# Editing an antibody against a DUF3253 protein

The target is a DUF3253 domain-containing protein from leotiomyceta, possibly just one domain of it.

Target sequence: MEEPRDILYSHLSNLLNTREYPKTICPSEVARALSRSDLDLLHAESWRDTMPSIRELVWAMRDAGEVEILQKGEVLENDVGLEQIKGPIRARKTQP

Starting antibody Fv, with each chain numbered sequentially: VH: EVQLVQSGAEVKKPGESLKISCKASGYKFTAYLIGWVRQMPGKGLEWMGIISSGLGTTRYSPSFQGQVTISADKSISTAYLQWSSLKASDTAMYYCARLYILRMAFDYWGQGTLVTVSS VL: DIQMTQSPSSLSASVGDRVTITCQASQDIRKNLNWYQQKPGKAPKLLIYDASTLQTGVPSRFSGSGSGTDFTLTISSLQPEDIATYYCQQTKPFSPSTFGQGTKVEIK

In silico complex, binder last:
């Protein structure tokens, strides 16, 4: 495995693909679905330890045009960065 | 060992369709993106577009939007570039390349597929 | 679209020379810039990503610098195997990616 966090991208992609638009996912759904062996590969004691990495991936996916990020039901503007946000977020796959 | 192996050179006539392939191995296909890059004879590199192998989303350069179709089949770890009707101006070398979402750089490249379109 | 302009278009230098290639973006791209090397008849190879981060396996004589609109690739001591065309690529979020036109490097 070239990048340990590639398992997070795969889990995110799978969940986003199965969630029917316009429904959203919470990033914690990905974290809570990780197996013990997944957590060991990520050097994580619990699923909560993976949340910063998952949030980073969600933002990278937005920047690449793969998802949109929502807070309080509204799609965040493209110029809103990860470090500007407080509180829970949701994501969903972009539509063609 | 990461490898991207592209289908062989093509000689086509204007108006014909074409689908070229890029088979990936040595890494988790669904954890990366594949991009396509055109290089016209004697010219520089042109970014055509990308596909998420896992998510299935695509994004195209405006110059190529509607001109080509990028697709992938994750069951055989293969990405595709496709034309419905080739033009002589499509004559070029076409590269596929792997891209990691957190890095946004093409770290591994295929060997290229030469497409020649002439009457 | 973001235009990337490389300078010079070509250069000729001796083995051991310090070589500098510049790339200018038409708008602020922060550090979203990569450098590639393409040897004659071969596919491109990633040298540098995020403006200054050296890709694994790339010799330390290669370095990148800059942010915003002005970027530089430096080869501290040119070697015979560095004959190639070098391309910058911008990867600014929400914009189509673009390459510079290339800089051909030759040995005198």
């Amino acid at each position: 495995m070239e990048e340990p966090r590639d398992i997070l991208y795969s889990h995110l992609s799978n969940l986003l693909n199965t969630r029917e638009y316009p429904k959203t996912i919470c990033p914690s759904e990905v974290a809570r679905a990780l197996s013990r062996s997944d957590l060991d590969l990520l050097h994580a004691e619990s699923w909560r330890d993976t949340m910063p990495s998952i949030r980073e991936l969600v933002w990278a996916m937005r920047d690449a045009g793969e998802v949109e990020i929502l807070q309080k039901g509204e799609v965040l503007e493209n110029d809103v960065g990860l470090e500007q946000i407080k509180g829970p977020i949701r994501a969903r796959k972009t539509q063609p | 060992e990461v490898q991207l192996v592209q289908s062989g050179a093509e000689v086509k006539k204007p108006g014909e369709s074409l689908k070229i392939s890029c088979k990936a191995s040595g890494y988790k296909f669904t954890a990366y993106l594949i991009g396509w890059v055109r290089q016209m004879p004697g010219k520089g590199l042109e970014w055509m577009g990308i596909i998420s192998s896992g998510l299935g989303t695509t994004r195209y350069s405006p110059s190529f939007q509607g001109q080509v179709t990028i697709s992938a089949d994750k069951s055989i770890s293969t990405a595709y570039l496709q034309w419905s009707s080739l033009k002589a101006s499509d004559t070029a070398m076409y590269y596929c390349a792997r891209l990691y979402i957190l890095r946004m750089a093409f770290d591994y490249w295929g060997q290229g597929t030469l497409v020649t379109v002439s009457s | 679209d973001i235009q990337m302009t490389q300078s010079p278009s070509s250069l000729s230098a001796s083995v051991g020379d310090r070589v500098t290639i510049t790339c200018q973006a038409s708008q602020d791209i922060r550090k979203n810039l990569n450098w590639y090397q393409q040897k004659p008849g071969k596919a491109p190879k990633l040298l540098i990503y995020d403006a200054s981060t050296l890709q694994t396996g790339v010799p330390s004589r290669f370095s990148g610098s800059g942010s915003g609109t002005d970027f530089t690739l430096t080869i501290s001591s040119l070697q015979p195997e560095d004959i190639a065309t070098y391309y910058c690529q911008q990867t600014k979020p929400f914009s189509p990616s673009t390459f510079g036109q290339g800089t051909k490097v030759e040995i005198k």

All structures and binding changes described here are a computer model's predictions, not experimental observations.

1. The first design pairs heavy Y100R and I101V in CDR-H3. The tyrosine rests against target E3, and the isoleucine against target Y9, A60 and M61. The pair is computed to be favorable and becomes the current lead, the basis for further edits and comparisons. Valine keeps the same partners, while arginine adds a salt bridge to target D6. Positive charge plausibly suits this acidic stretch, though either edit could be responsible.

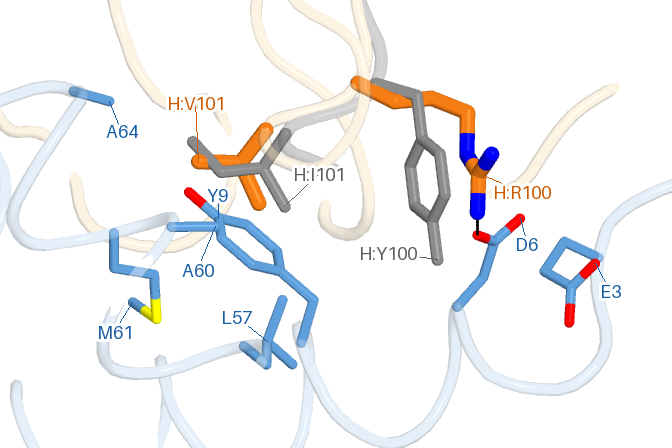
Heavy Y100R and I101V near target E3, D6, Y9, A60 and M61, with old side chains gray, new ones orange and target residues blue. Here and below, any dashes link polar atoms that lie close in one sampled model; the discussion ignores those that don't recur across predictions.

2. Heavy L55N and R59T change CDR-H2. The leucine nestles among target S13, L16, M61, E66 and K93, while the arginine grazes target A64 and G65. The result is computed to be strongly unfavorable. The antibody docks differently, with the asparagine against target H43 and the threonine making no lasting contact. Losing a hydrophobic anchor could explain the move, but the edits are not separated.

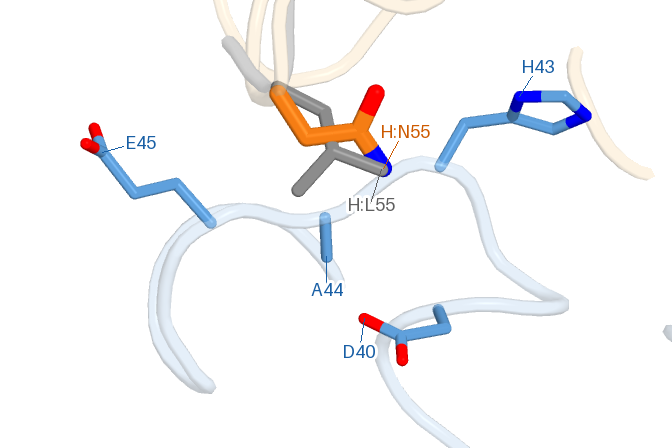
Heavy L55N near target D40, H43, A44 and E45, with the old binder superimposed on the new pose.

3. This design combines heavy L33E, heavy T57P and light F94L. The leucine brushes target Y9 and E66, the threonine meets target K93, and the phenylalanine lies against target R62, D63 and N78. Together they are computed to be highly unfavorable, and the model cannot place the antibody reliably. An acid near target E66, or a proline constraining CDR-H2, could be the cause.

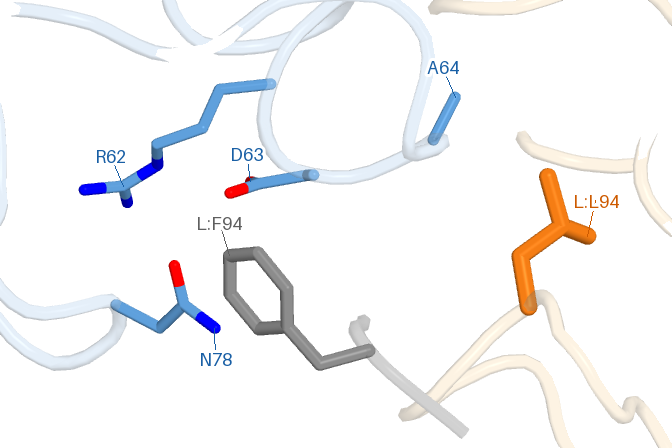
Light F94L beside target R62, D63, A64 and N78, overlaid on the earlier design's pose.

4. Heavy A31L enlarges a CDR-H1 residue that touches only target D6. The edit is computed to be favorable and joins the current lead. Leucine also reaches target M1 and S10, and its backbone hydrogen-bonds to target R5. Heavy T30 and Y32 lose their hydrogen bonds to target S10 and D6, while heavy S52 gains one to target E66. Covering more of the target's first helix probably outweighs the losses.

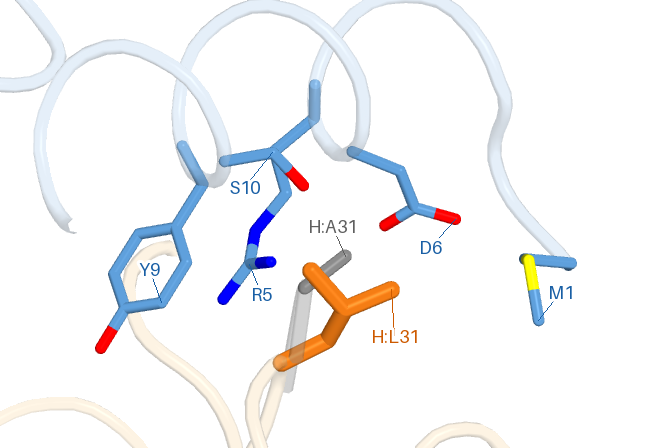
Heavy A31L with target M1, R5, D6, Y9 and S10.

5. Heavy R103N replaces a CDR-H3 arginine that has no persistent contact with the target. It is computed to be unfavorable. Asparagine makes no lasting contact either, and heavy R100 even gains a salt bridge to target D6, so the contacts do not explain the result. Loop shape or longer-range attraction may be involved.

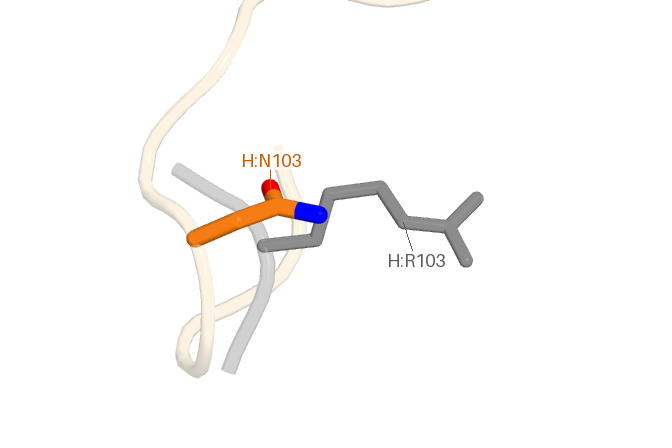
Heavy R103N, with no target residue close enough to draw.

6. Next come heavy V101E and light F94S. The valine sits against target Y9, A60 and M61, and the CDR-L3 phenylalanine covers target R62, D63 and N78. This combination is computed to be very unfavorable, with no dependable docking. Burying an acid among nonpolar groups is usually costly, and serine offers little of the ring's surface, so both edits are suspects.

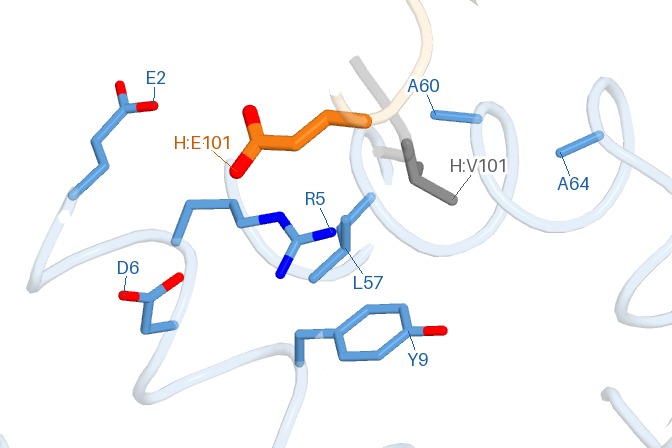
Heavy V101E near target Y9, L57, A60 and A64, superimposed on the earlier design's pose.

7. Heavy V101I, on its own, restores the starting residue where valine meets target Y9, A60 and M61. The extra carbon is computed to be unfavorable. Isoleucine keeps those partners and reaches target E66, but heavy L31 and R100 lose contact with target R5. The space between the target's helices seems to fit valine better, with the larger residue perhaps nudging its neighbors aside.

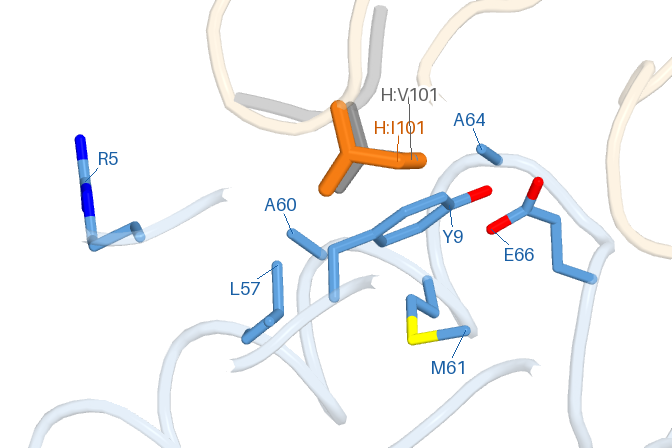
Heavy V101I among target R5, Y9, A60, M61 and E66.

8. Heavy I50A, heavy M104E and light P93L all border one spot. The isoleucine skims target A64, the methionine presses against it, and the proline rests on target D63. The set is computed to be strongly unfavorable, and the binding position becomes uncertain. An acid facing target A64, lost bulk or a loosened CDR-L3 could each contribute.

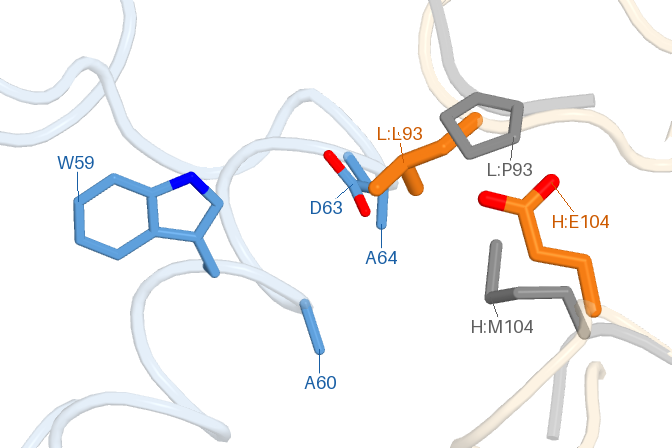
Light P93L and heavy M104E near target W59, A60, D63 and A64, overlaid on the earlier design's pose.

9. Heavy R100K exchanges one positive residue for another. In the current lead, the arginine lies against target R5, close to a like charge. The swap is computed to be neutral and is not kept. Lysine forms salt bridges with target E2, E3 and D6, while heavy L31 loses its backbone hydrogen bond to target R5. Either basic residue appears to serve, and extra salt bridges need not improve predicted binding.

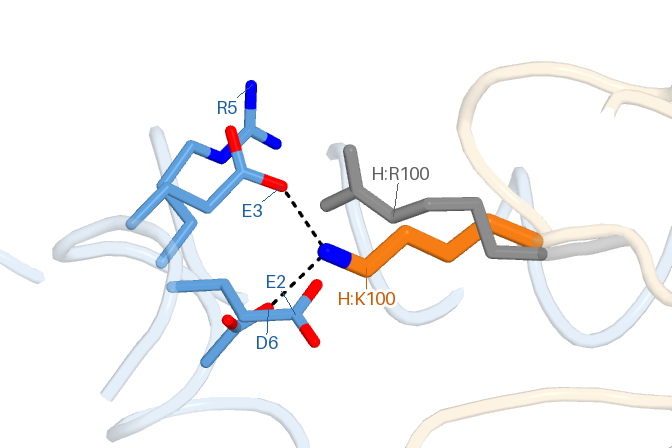
Heavy R100K beside target E2, E3, R5 and D6.

10. This design joins heavy K28F with heavy S52D. The CDR-H1 lysine only grazes target M1, whereas the CDR-H2 serine hydrogen-bonds to target E66. By a wide margin, the pair is computed to be unfavorable, and no reliable complex emerges. Aspartate would replace a hydrogen-bond donor with a negative charge beside that glutamate, a likely problem, although the lysine's loss may matter too.

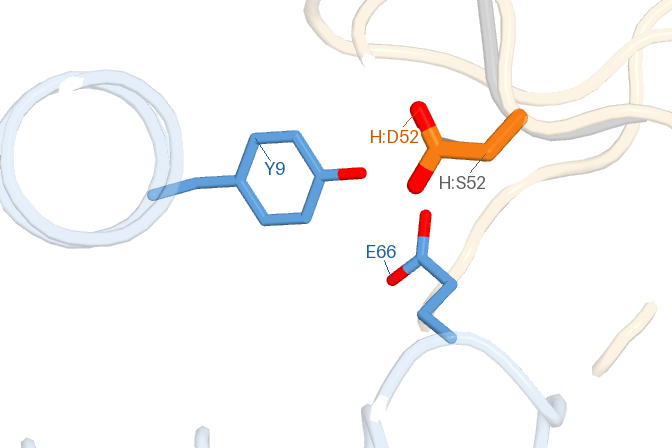
Heavy S52D near target Y9 and E66, superimposed on the earlier design's pose.

11. Heavy I50Q accompanies light F94L. The isoleucine makes glancing contact with target A64, and the phenylalanine lies on target R62, D63 and N78. The outcome is computed to be essentially unchanged, so the current lead stays. Glutamine remains peripheral, while leucine keeps the ring's partners and forms a backbone hydrogen bond with target D63. An aromatic ring seems optional here, which points toward the heavy edits as the trouble in design 3.

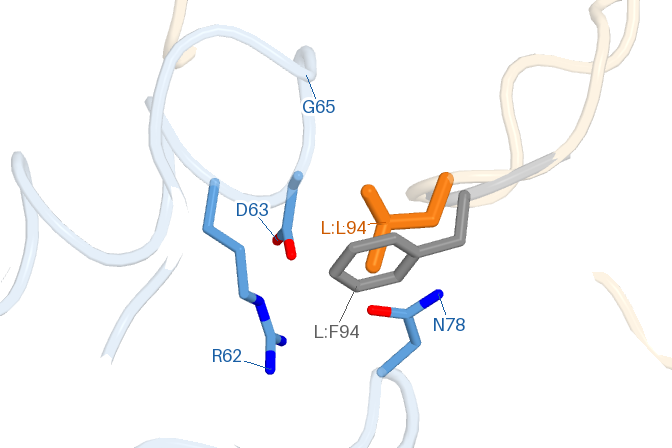
Light F94L with target R62, D63, G65 and N78.

12. Heavy L55S, heavy M104W and light F94K alter different loops. The leucine contacts target S13, L16, E66 and K93, the methionine meets target A64, and the phenylalanine covers target R62, D63 and N78. The combination is computed to be severely unfavorable, leaving the antibody without a well-defined placement. As in design 2, heavy position 55 turns small and polar, but a bulky tryptophan or a lysine near target R62 could also be responsible.

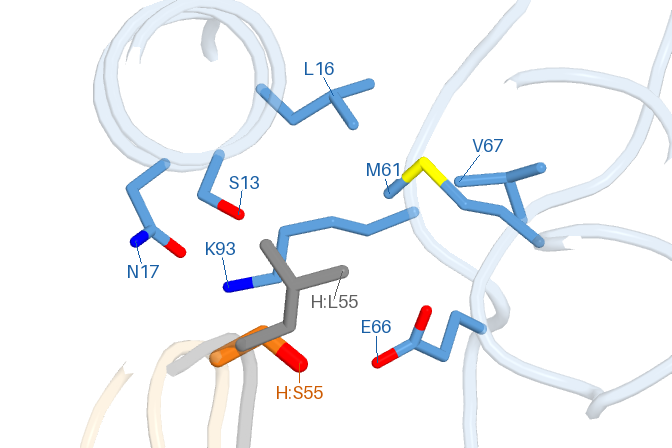
Heavy L55S among target S13, L16, M61, E66 and K93, overlaid on the earlier design's pose.

13. Here the edits are heavy L31A, heavy R100H and light F94H. The leucine spans target M1, D6 and S10, the arginine adjoins target R5, and the phenylalanine meets target R62, D63 and N78. The design is computed to be unfavorable. The light histidine adds hydrogen bonds to target D63 and N78, but alanine touches only target D6, which the heavy histidine just brushes. Undoing design 4's gain and giving up a dependable positive charge probably outweigh the new bonds.

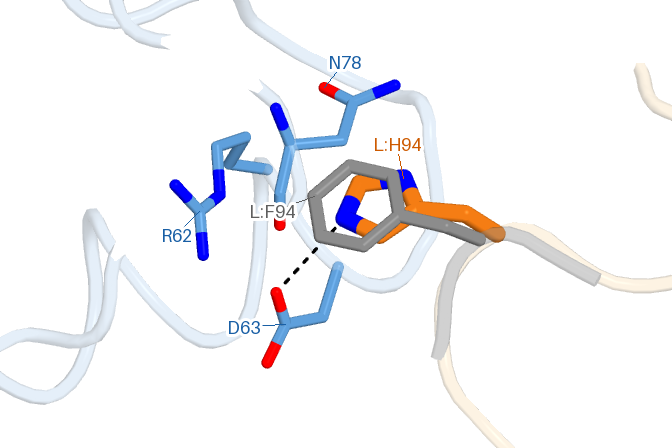
Light F94H beside target R62, D63 and N78.

14. Heavy R100Y alone returns the starting tyrosine to the place where arginine abuts target R5. The reversal is computed to be unfavorable. Tyrosine lies against that same residue and hydrogen-bonds to it, removing the like-charge pairing, so the local contacts look better than the outcome. Since lysine is tolerated, attraction to the wider patch of target E2, E3 and D6 probably matters more.

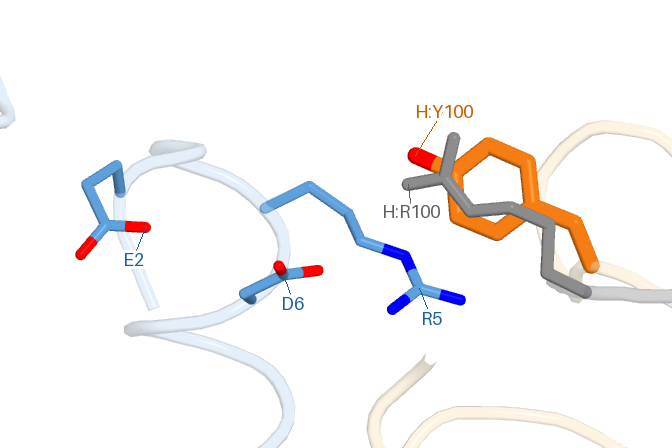
Heavy R100Y near target E2, R5 and D6.

15. Heavy T30L and R59S come with light F94Y. The threonine skims target Y9, the arginine hydrogen-bonds to the backbone of target D63, and the phenylalanine rests on target R62, D63 and N78. These edits are computed to be unfavorable. Leucine stays marginal, serine loses the arginine's bond, and tyrosine trades packing against target D63 for a backbone hydrogen bond. Heavy L31 and R100 also let go of target R5. Shortening the arginine may contribute, but nothing isolates it.

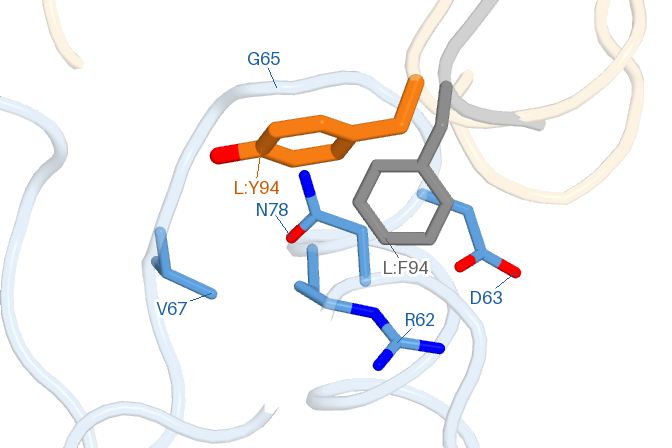
Light F94Y with target R62, D63, G65, V67 and N78.

16. Heavy L99I, heavy V101I and light I29V are all conservative swaps. Only the original valine contacts the target consistently, at Y9, A60 and M61. Taken together, the swaps are computed to be unfavorable. The isoleucine at heavy 101 again extends to target E66, while the other edited residues stay out of contact. The result matches design 7, so heavy V101I may be explanation enough.

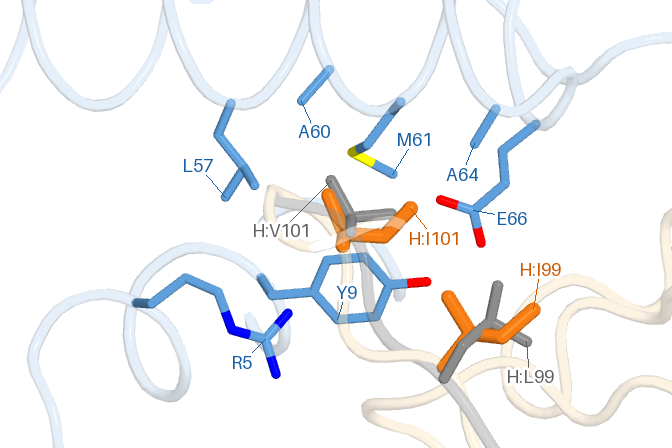
Heavy V101I and L99I, shown with target Y9, A60, M61 and E66.

17. Heavy R100I and V101I put adjacent isoleucines in CDR-H3, replacing the arginine by target R5 and the valine by target Y9, A60 and M61. The pairing is computed to be strongly unfavorable. Heavy I100 finds no stable partner, heavy I101 shifts from target Y9 toward A64, and heavy L102 loses target A60. The drop exceeds that for heavy V101I alone, suggesting a further cost from replacing the basic side chain.

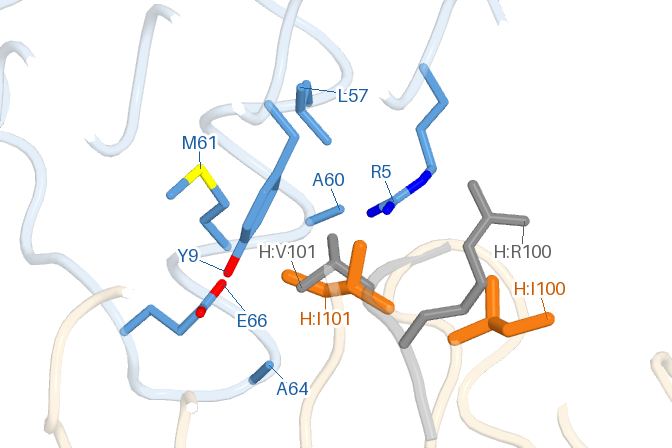
Heavy V101I and R100I near target R5, Y9, A60, M61 and A64.

18. Heavy G54A and L55F are combined with light Q55H. The glycine's backbone hydrogen-bonds to target N17, the leucine sits among target S13, L16, E66 and K93, and the CDR-L2 glutamine has no regular target contact. The set is computed to be favorable and becomes the current lead. Alanine keeps the bond and meets target Y9. Phenylalanine adds target N17 and M61 to the leucine's packing partners, though the backbone bond to target K93 disappears. Histidine remains out of contact. Fuller packing by CDR-H2 is the likeliest reason, but no edit can be credited individually.

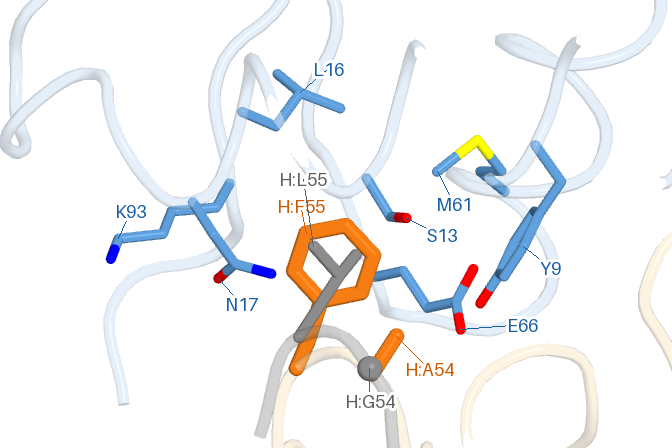
Heavy L55F and G54A among target Y9, S13, L16, N17, M61, E66 and K93.

Design 18 is the best overall, carrying heavy A31L, G54A, L55F, Y100R and I101V, plus light Q55H. Its predicted binding is far more favorable than the starting antibody's, and its interface is modelled with confidence.

Final sequence: VH: EVQLVQSGAEVKKPGESLKISCKASGYKFTLYLIGWVRQMPGKGLEWMGIISSAFGTTRYSPSFQGQVTISADKSISTAYLQWSSLKASDTAMYYCARLRVLRMAFDYWGQGTLVTVSS VL: DIQMTQSPSSLSASVGDRVTITCQASQDIRKNLNWYQQKPGKAPKLLIYDASTLHTGVPSRFSGSGSGTDFTLTISSLQPEDIATYYCQQTKPFSPSTFGQGTKVEIK

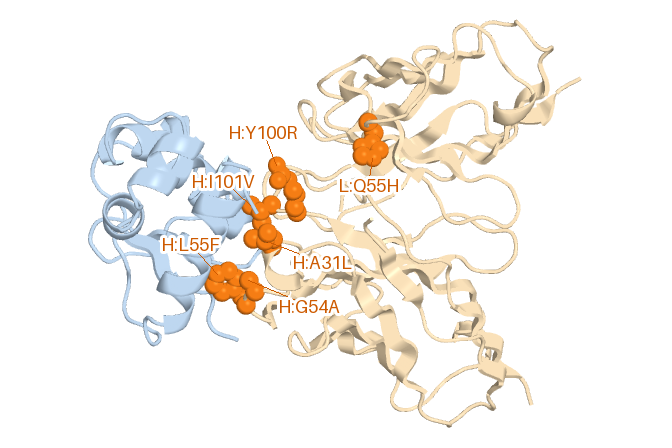
The whole final complex, with the target pale blue, the binder pale orange and side chains that differ from the start as orange spheres.

For this target, the predictions favor hydrophobic side chains sized to their sites. Heavy 55 suits a large one, leucine or phenylalanine, against target L16, M61 and K93, with alanine beside it at heavy 54 in the best design. Heavy 101 prefers valine to isoleucine between target Y9, A60 and M61, while heavy L102 covers target E56 and L57. Heavy 31 prefers leucine to alanine near target D6, and light 94 appears to accept phenylalanine or leucine over target R62, D63 and N78.

Around that packing, the predictions favor arginine or lysine at heavy 100, facing target E3 and D6, and retaining heavy R103. The best design also keeps heavy S52 and R59 as hydrogen-bond donors to target E66 and the backbone of target D63. Changes to avoid include uncharged residues at heavy 100 and, on the weaker evidence of combined edits, small polar residues at heavy 55 or acids at heavy 33, 52, 101 and 104.